Designing a minibinder for a EutN/CcmL family microcompartment protein from Bacillota

Target sequence: MHIGRVVGTVVATRKDERLIGCKLMITQPLNVEEKPIGEALITVDTVGAGIGELVIYTVGTAARYAADKLQSPIDASIVGIIDNIDIYKELISSDHENMK

Starting binder, 88 residues: SPADELIRELMLFIEMAAGRFRIREVVIANLLRYFADEMVKRGISLEEVERFYREALKRIKNPKEAKRFREIYREFERIYEEVKRERQ

Predicted structure:
Amino acid sequence: MHIGRVVGTVVATRKDERLIGCKLMITQPLNVEEKPIGEALITVDTVGAGIGELVIYTVGTAARYAADKLQSPIDASIVGIIDNIDIYKELISSDHENMK
Amino acid sequence: SPADELIRELMLFIEMAAGRFRIREVVIANLLRYFADEMVKRGISLEEVERFYREALKRIKNPKEAKRFREIYREFERIYEEVKRERQ
């Protein structure tokens, strides 16, 4: 699971048949400090995210499951909206077995 | 280990779904099936997963979130058993 910010939408003049009905967004990956990491990527929106929102996205096979399109060329999908990144930071800290 | 990493990812996902994160129910079910398929494929047993589940549950202070976390985990177990039967 990764965090990012929606920075735009994709309007395609032609869509792959397997992507019909998919809403495509441009997502900028962020670290937990909300700083950009790497390049923006195309993500399928499964949650109705808006431009400027913080999101949780998944990649690869998980992204195809999340979008219920296992036979598609989907490589990334938005799966949740984060209202407050501090809540996400708390979850990450509580999951580390080696943290004191 | 790669197995431990996958199990920790499942636990984090269930914690997010049990908290105040806006994740739709259909997306939860679809991703639980992803984790179940991967774990069965890799030969990761429910006994291995349960150890991580118990530790994660202990850290959840909010009773409402703890209840939801248990419910989602039980749904994962049901899906895991279904996937395992289909692949036998």

All structures and changes in binding described here are computed predictions, not experimental observations.

1. Q: Each step alters the parent sequence, meaning the best binder so far. Binder Phe52, in helix 3, has no lasting contact with the target. Claim: the Phe52→Leu variant is a better predicted binder than its parent. Agree or disagree? A: Disagree; it is about equal, and the replacement is dropped. Leu52 also stays clear of the target, and a new contact between binder Leu12 and target Leu91 brings no evident benefit.

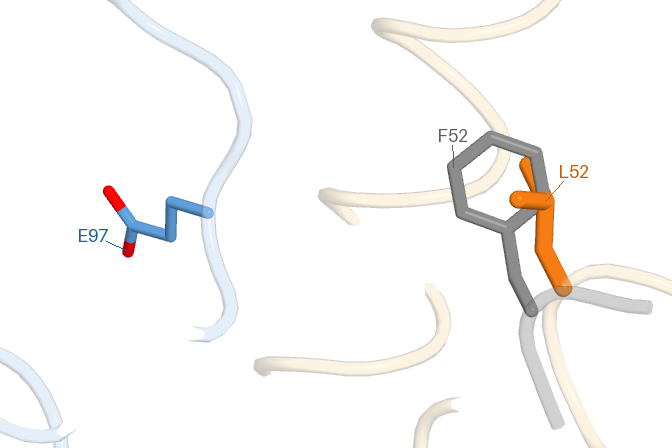
Phe52→Leu near target Glu97, with the old side chain gray, the new one orange and the target's residues blue. Each close-up shows one of several predicted models, with close polar atoms joined by dashes; the text follows the consensus of the predictions, so the two can differ.

2. Q: Binder Met16 (helix 1) lies against target Met1 and Tyr88, while Asn30 (helix 2) hydrogen-bonds to the backbone of target Tyr65. After Met16→Ile/Asn30→Arg, does the modelled binder attach better? A: Yes, and both replacements are kept. Ile16 now meets target Ile56. Arg30 lies along target Tyr65, Ala66 and Asp68, hydrogen-bonding to the Ala66 backbone and forming a salt bridge with Asp68. Its length and charge plausibly suit this helix end, though Ile16 may share the credit.

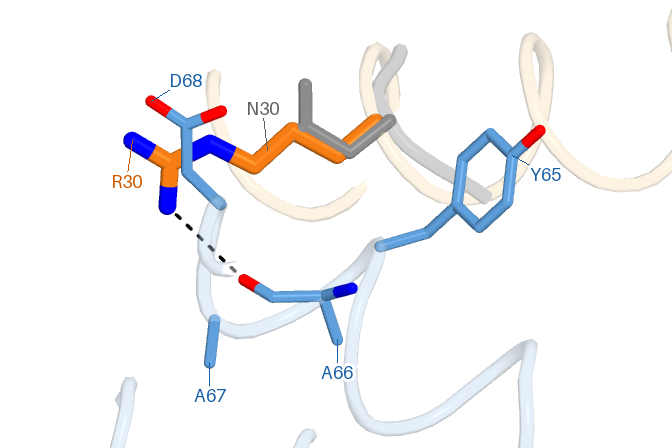
Asn30→Arg beside target Tyr65, Ala66, Ala67 and Asp68.

3. Q: Binder Phe21, in the loop after helix 1, nestles among target Ile56, Ile82, Ile87, Tyr88 and Leu91. In helix 2, Val27 touches target Val79, Arg30 holds the Tyr65–Asp68 stretch, and Asp37 hydrogen-bonds to target Tyr65. Would Phe21→Ile/Val27→Ser/Arg30→Tyr/Asp37→Glu strengthen the predicted grip? A: No, it weakens it greatly, and the parent stays. No reliable bound arrangement emerges. Shrinking two hydrophobic side chains and removing the arginine could each hurt, but their effects cannot be separated.

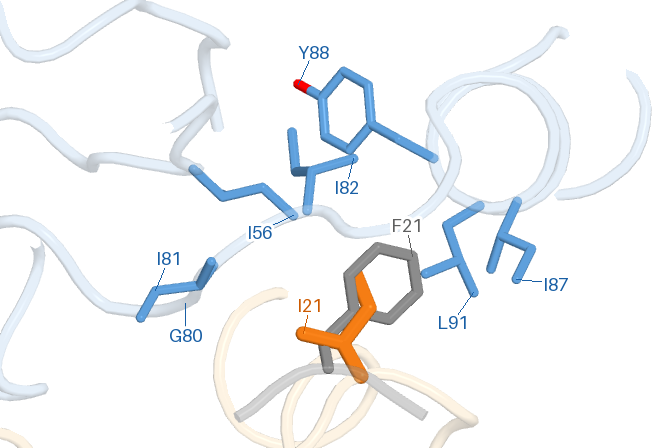
Phe21→Ile among target Ile56, Ile82, Ile87, Tyr88 and Leu91.

4. Q: Binder Glu15, in helix 1, sits close to target Asp95. Assume Glu15→Arg is introduced. Is binding predicted to drop? A: No, it is predicted to rise, and Arg15 joins the parent sequence. It forms a salt bridge with target Asp95 and leans on Leu91. Meanwhile binder Ile16 shifts from target Ile56 to Met1, and binder Phe21 loses target Leu91. Relieving the repulsion between two acidic side chains probably explains the gain.

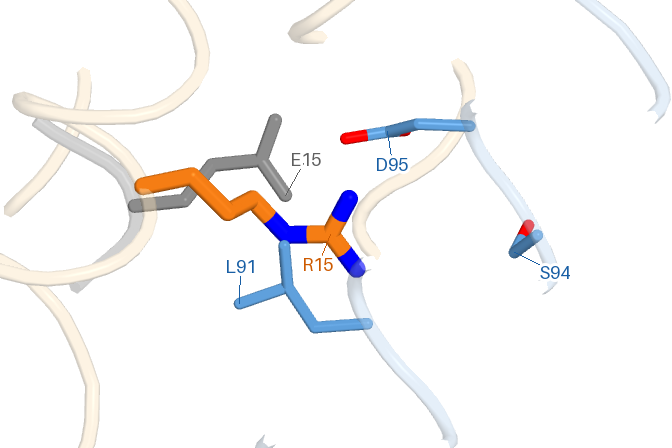
Glu15→Arg beside target Leu91, Ser94 and Asp95.

5. Q: Binder Arg15 engages target Leu91 and Asp95, and Val27 rests on target Val79. Is Arg15→Lys/Val27→Met predicted to bind better than, worse than or the same as the parent sequence? A: Far worse, so neither is kept. Lys15 preserves the arginine's contacts, and Met27 adds target Thr46 and Ala66. However, binder Arg22 loses its backbone hydrogen bond to target Ile81, while binder Ile23 and Ile16 leave target Val79 and Met1, respectively. The longer methionine may push the neighbouring loop away, though it is not tested alone.

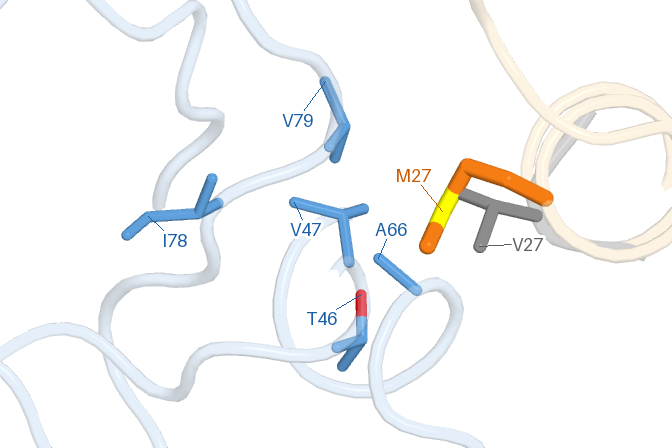
Val27→Met beside target Thr46, Ala66 and Val79.

6. Q: Binder Arg8 (helix 1) touches target Met99, Ile16 touches target Met1 and Tyr88, loop residue Ile23 touches target Val79, and Arg30 pairs with target Asp68. Claim: Arg8→Tyr/Ile16→Leu/Ile23→Met/Arg30→Asp improves predicted binding. Agree or disagree? A: Disagree; it is much worse and is discarded. The model cannot place the binder with confidence. Asp30 would bring a negative charge toward target Asp68, a plausible cause, although the other replacements may contribute.

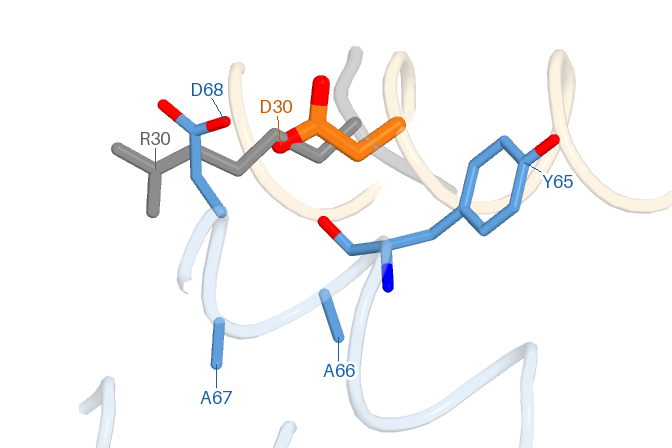
Arg30→Asp beside target Tyr65, Ala66 and Asp68.

7. Q: Binder Arg30 spans target Tyr65, Ala66 and Asp68 with both packing and polar interactions. After Arg30→Trp alone, does the modelled binder attach better? A: No, far less well, and the arginine stays. The complex has no dependable predicted geometry. A rigid, uncharged ring probably cannot reproduce the way arginine reaches the target backbone and the nearby acid.

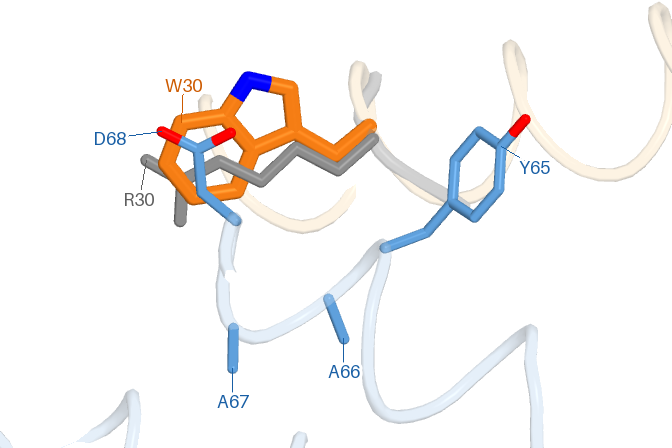
Arg30→Trp beside target Tyr65, Ala66 and Asp68.

8. Q: Binder Arg15 engages target Leu91 and Asp95. Loop residue Arg22 forms salt bridges with target Glu53 and Asp83 and lies against Ile81, bonding backbone to backbone. Binder Ile23 touches target Val79, and Tyr34 (helix 2) covers target Thr61, Ala62 and Tyr65. Would Arg15→Met/Arg22→Leu/Ile23→Val/Tyr34→Trp strengthen the predicted grip? A: No, it weakens it sharply, and the set is rejected. Met15 and Leu22 keep their hydrophobic contacts but lose the salt bridges, Val23 only grazes the target, and Trp34 adds a hydrogen bond to target Thr61. Lost charges, looser loop packing or the larger ring could be responsible.

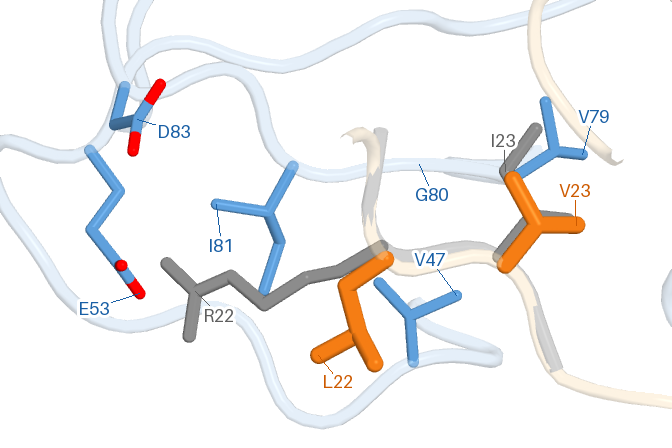
Arg22→Leu/Ile23→Val beside target Glu53, Val79, Ile81 and Asp83.

9. Q: Binder Phe13 (helix 1) rests on target Met1, and Leu31 (helix 2) fits against target Ala62, Ala66 and Val79. Assume Phe13→Ser/Leu31→Val is introduced. Is binding predicted to drop? A: Yes, steeply, so the parent stays. Ser13 hardly reaches target Met1, and Val31 retains only target Ala66. Both side chains seem too short for these hydrophobic surfaces, though the share of each is unknown.

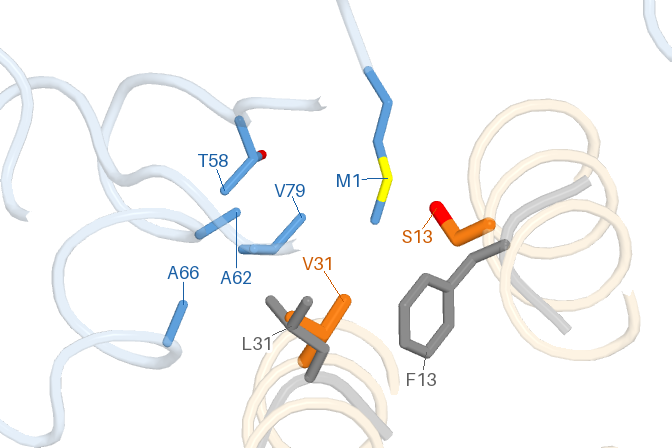
Phe13→Ser/Leu31→Val beside target Met1, Ala62, Ala66 and Val79.

10. Q: Binder Met11 and Ile14 (helix 1) and Arg20 (loop) have no persistent partners on the target, while Ile23 touches target Val79. Is Met11→Ile/Ile14→Leu/Arg20→Pro/Ile23→Val predicted to be better, worse or the same? A: Better, and all four are carried forward. Pro20 meets target Ile87, Val23 keeps target Val79, and Ile11 and Leu14 stay off the interface. Binder Leu12, Ile16 and Phe21 gain target Met1, Ile56 and Leu91, respectively. Proline may stiffen the loop and help seat the hydrophobic cluster, but no replacement is isolated.

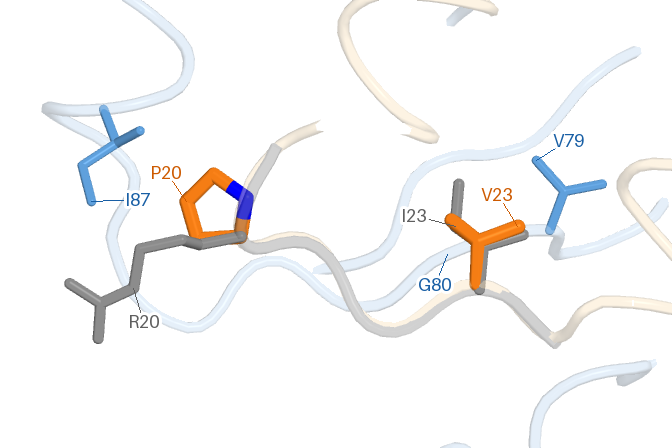
Arg20→Pro/Ile23→Val beside target Val79, Gly80 and Ile87.

11. Q: Binder Arg24, in the loop, lies against target Val47, and Val27 against target Val79. Claim: Arg24→Glu/Val27→Ile is a better predicted binder than the parent sequence. Agree or disagree? A: Disagree; it is worse and is not kept. Glu24 only brushes target Thr46 and Val47. Ile27 adds target Thr46, but binder Val23 loses target Val79. As in step 5, enlarging position 27 accompanies a loss at position 23, which suggests crowding, though Glu24 may also matter.

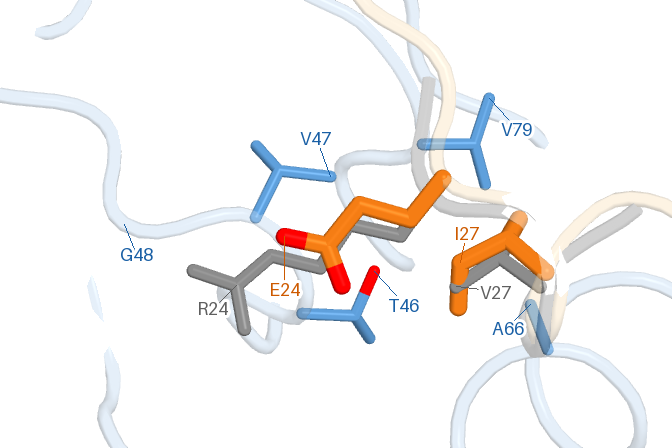
Arg24→Glu/Val27→Ile beside target Thr46, Val47 and Val79.

12. Q: Binder Arg59, in helix 3, just grazes target Ser94. After Arg59→Gln, does the modelled binder attach better? A: No, about as before, and the parent stays. Gln59 touches target Asn98, but this polar fringe near the end of the target chain seems to contribute little.

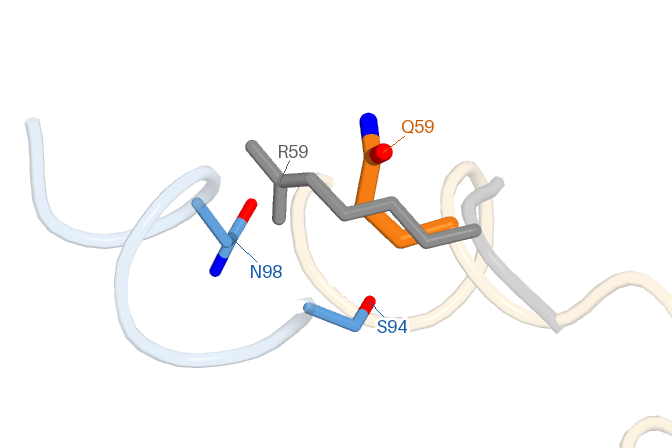
Arg59→Gln beside target Ser94 and Asn98.

13. Q: In the current parent, binder Arg30 lies along target Tyr65, Ala66 and Asp68 and hydrogen-bonds to the Ala66 backbone, though the salt bridge no longer appears. Would Arg30→Thr strengthen the predicted grip? A: No, it weakens it drastically and is discarded. The binder's placement becomes uncertain. Threonine is polar, but probably too short to cover the same stretch.

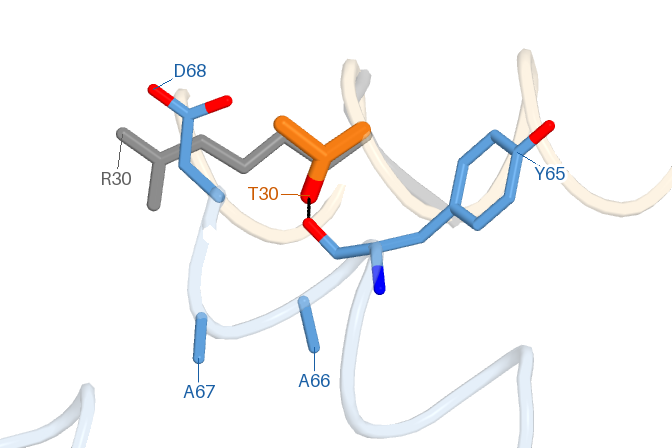
Arg30→Thr beside target Tyr65, Ala66 and Asp68.

14. Q: Binder Glu50 and Ala56, in helix 3, make no sustained contact with the target. Assume Glu50→Lys/Ala56→Gly is introduced. Is binding predicted to drop? A: No, it is predicted to stay level, and the parent is retained. Neither new residue engages the target, which probably explains why even a charge reversal is tolerated.

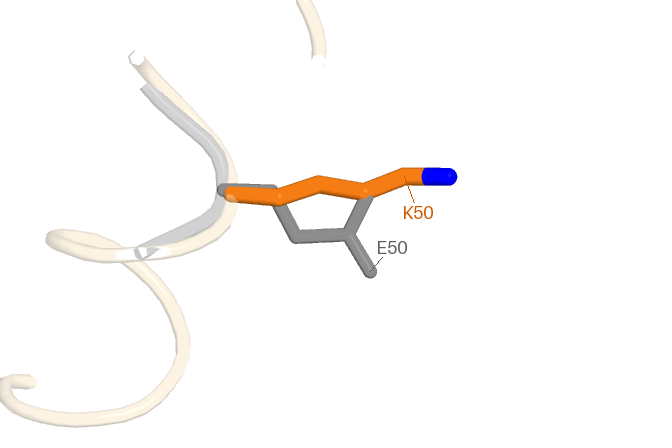
Glu50→Lys, with no target residue close enough to be drawn.

15. Q: In helix 3, binder Glu55 has no regular target partner, and Arg59 skims target Ser94. Is Glu55→Arg/Arg59→Gln predicted to be better, worse or the same? A: About the same, so neither is adopted. Both new side chains touch target Asn98, and Gln59 hydrogen-bonds to target Ser94, while binder Ile16 loses target Tyr88. The peripheral gains may be worth little, or may be offset by that loss.

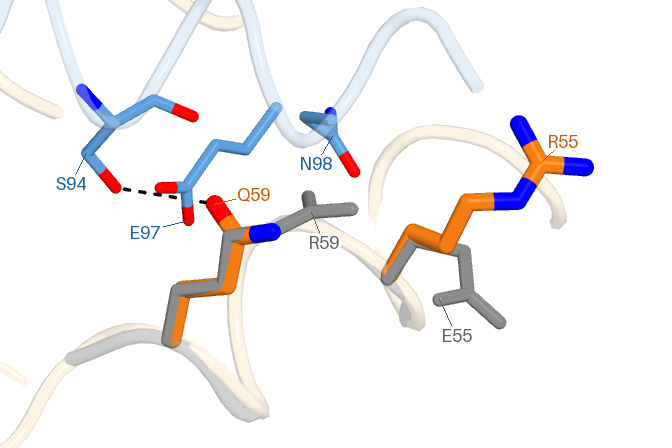
Glu55→Arg/Arg59→Gln beside target Ser94, Glu97 and Asn98.

16. Q: Binder Arg15 now touches only target Leu91, while Arg22 still engages target Glu53, Asp83 and Ile81. Claim: Arg15→Leu/Arg22→Leu improves predicted binding. Agree or disagree? A: Disagree; it is about equal, and the arginines stay. The leucines keep target Leu91 and Ile81, and binder Phe21 takes over the backbone hydrogen bond to Ile81. The salt bridges thus look dispensable here. This suggests that step 4 mainly removed repulsion, and that lost charges alone may not explain step 8.

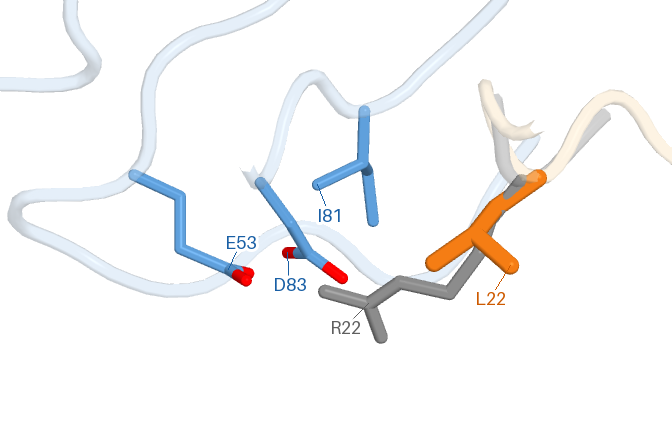
Arg22→Leu beside target Glu53, Ile81 and Asp83.

17. Q: Binder Lys64, in helix 4, has no stable contact with the target. After Lys64→Arg, does the modelled binder attach better? A: No, about as before, and the parent stays. Arg64 keeps the charge and also stays off the target, so little change is expected.

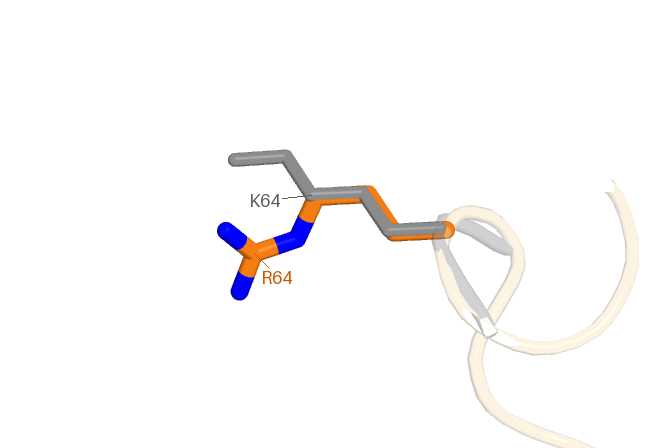
Lys64→Arg, with no target residue near enough to show.

18. Q: Binder Phe13 rests on target Met1 and Arg24 on target Val47. In helix 2, Arg33 and Asp37 lie against target Tyr65, with Asp37 also hydrogen-bonding to it. Would Phe13→Gly/Arg24→His/Arg33→Met/Asp37→Arg strengthen the predicted grip? A: No, it weakens it greatly and is rejected. Gly13 and His24 scarcely reach the target. Met33 and Arg37 still touch target Tyr65, but the hydrogen bond disappears. Binder Leu12 and Ile16 lose target Met1, and Ile16 also loses Tyr88. Removing the Phe13 ring may unsettle this cluster, though the other replacements could contribute.

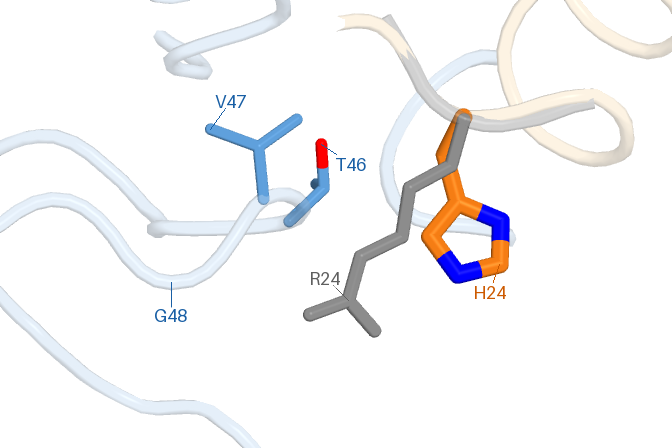
Arg24→His beside target Thr46, Val47 and Gly48.

19. Q: Binder Arg30 covers target Tyr65, Ala66 and Asp68 and bonds to the Ala66 backbone. Assume Arg30→Leu is introduced. Is binding predicted to drop? A: Yes, severely, and the arginine stays. Leu30 touches target Ala66 and Asp68 but loses Tyr65 and the hydrogen bond, and binder Val23 leaves target Val79. Together with the tryptophan and threonine results, this suggests that the site needs a long, flexible side chain with a hydrogen-bonding tip.

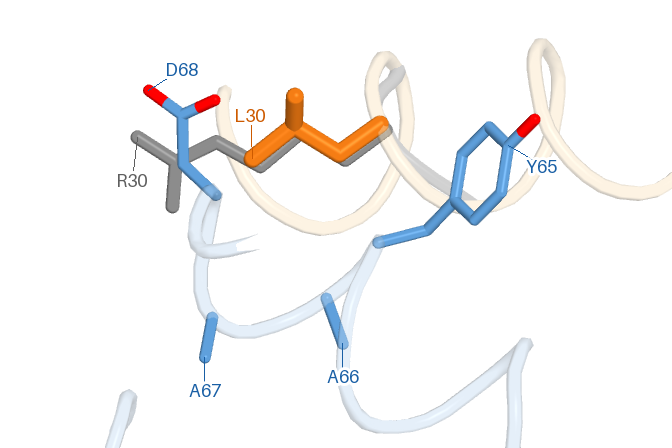
Arg30→Leu beside target Tyr65, Ala66 and Asp68.

The best design overall comes from step 10 and carries Met11→Ile/Ile14→Leu/Glu15→Arg/Met16→Ile/Arg20→Pro/Ile23→Val/Asn30→Arg. It is predicted to bind far better than the starting binder, with a confidently modelled interface.

Final sequence: SPADELIRELILFLRIAAGPFRVREVVIARLLRYFADEMVKRGISLEEVERFYREALKRIKNPKEAKRFREIYREFERIYEEVKRERQ

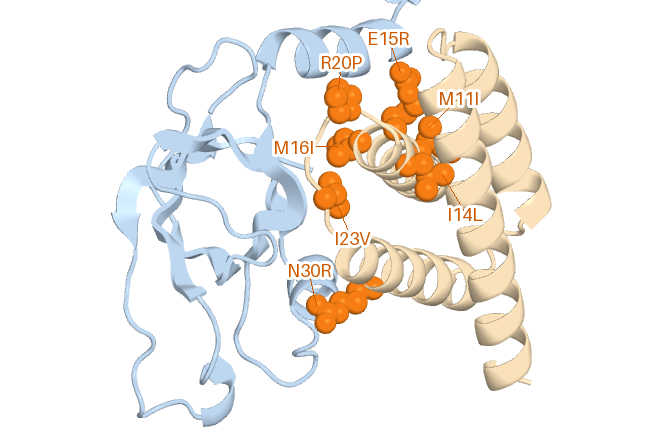
The whole final complex, with the target pale blue, the binder pale orange and the side chains that differ from the start as orange spheres.

The predictions favor an interface carried by binder helix 1, the following loop and helix 2. Hydrophobic binder residues Leu12, Phe13, Ile16, Pro20 and Phe21 cover the target patch of Met1, Ile56, Ile82, Ile87, Tyr88 and Leu91. Binder position 15, near target Asp95, does better with arginine than glutamate, and leucine appears tolerable. At binder position 22, packing on target Ile81 and a nearby backbone hydrogen bond seem to matter more than charge.

Around target Val79, the predictions favor compact valines at binder positions 23 and 27 and a full-length leucine at 31, with Arg24 resting on target Val47. Binder Arg33, Tyr34 and Asp37 surround target Tyr65. The clearest preference is for arginine at binder position 30, reaching the target's Ala66 backbone and Asp68.

The predictions argue against tryptophan, threonine or leucine at binder position 30, and against glutamate at 15. Less certainly, because these replacements come in combinations, they disfavor shrinking binder Phe13, Phe21 or Leu31 and enlarging Val27. The replacements tried in helices 3 and 4 bring no predicted gain.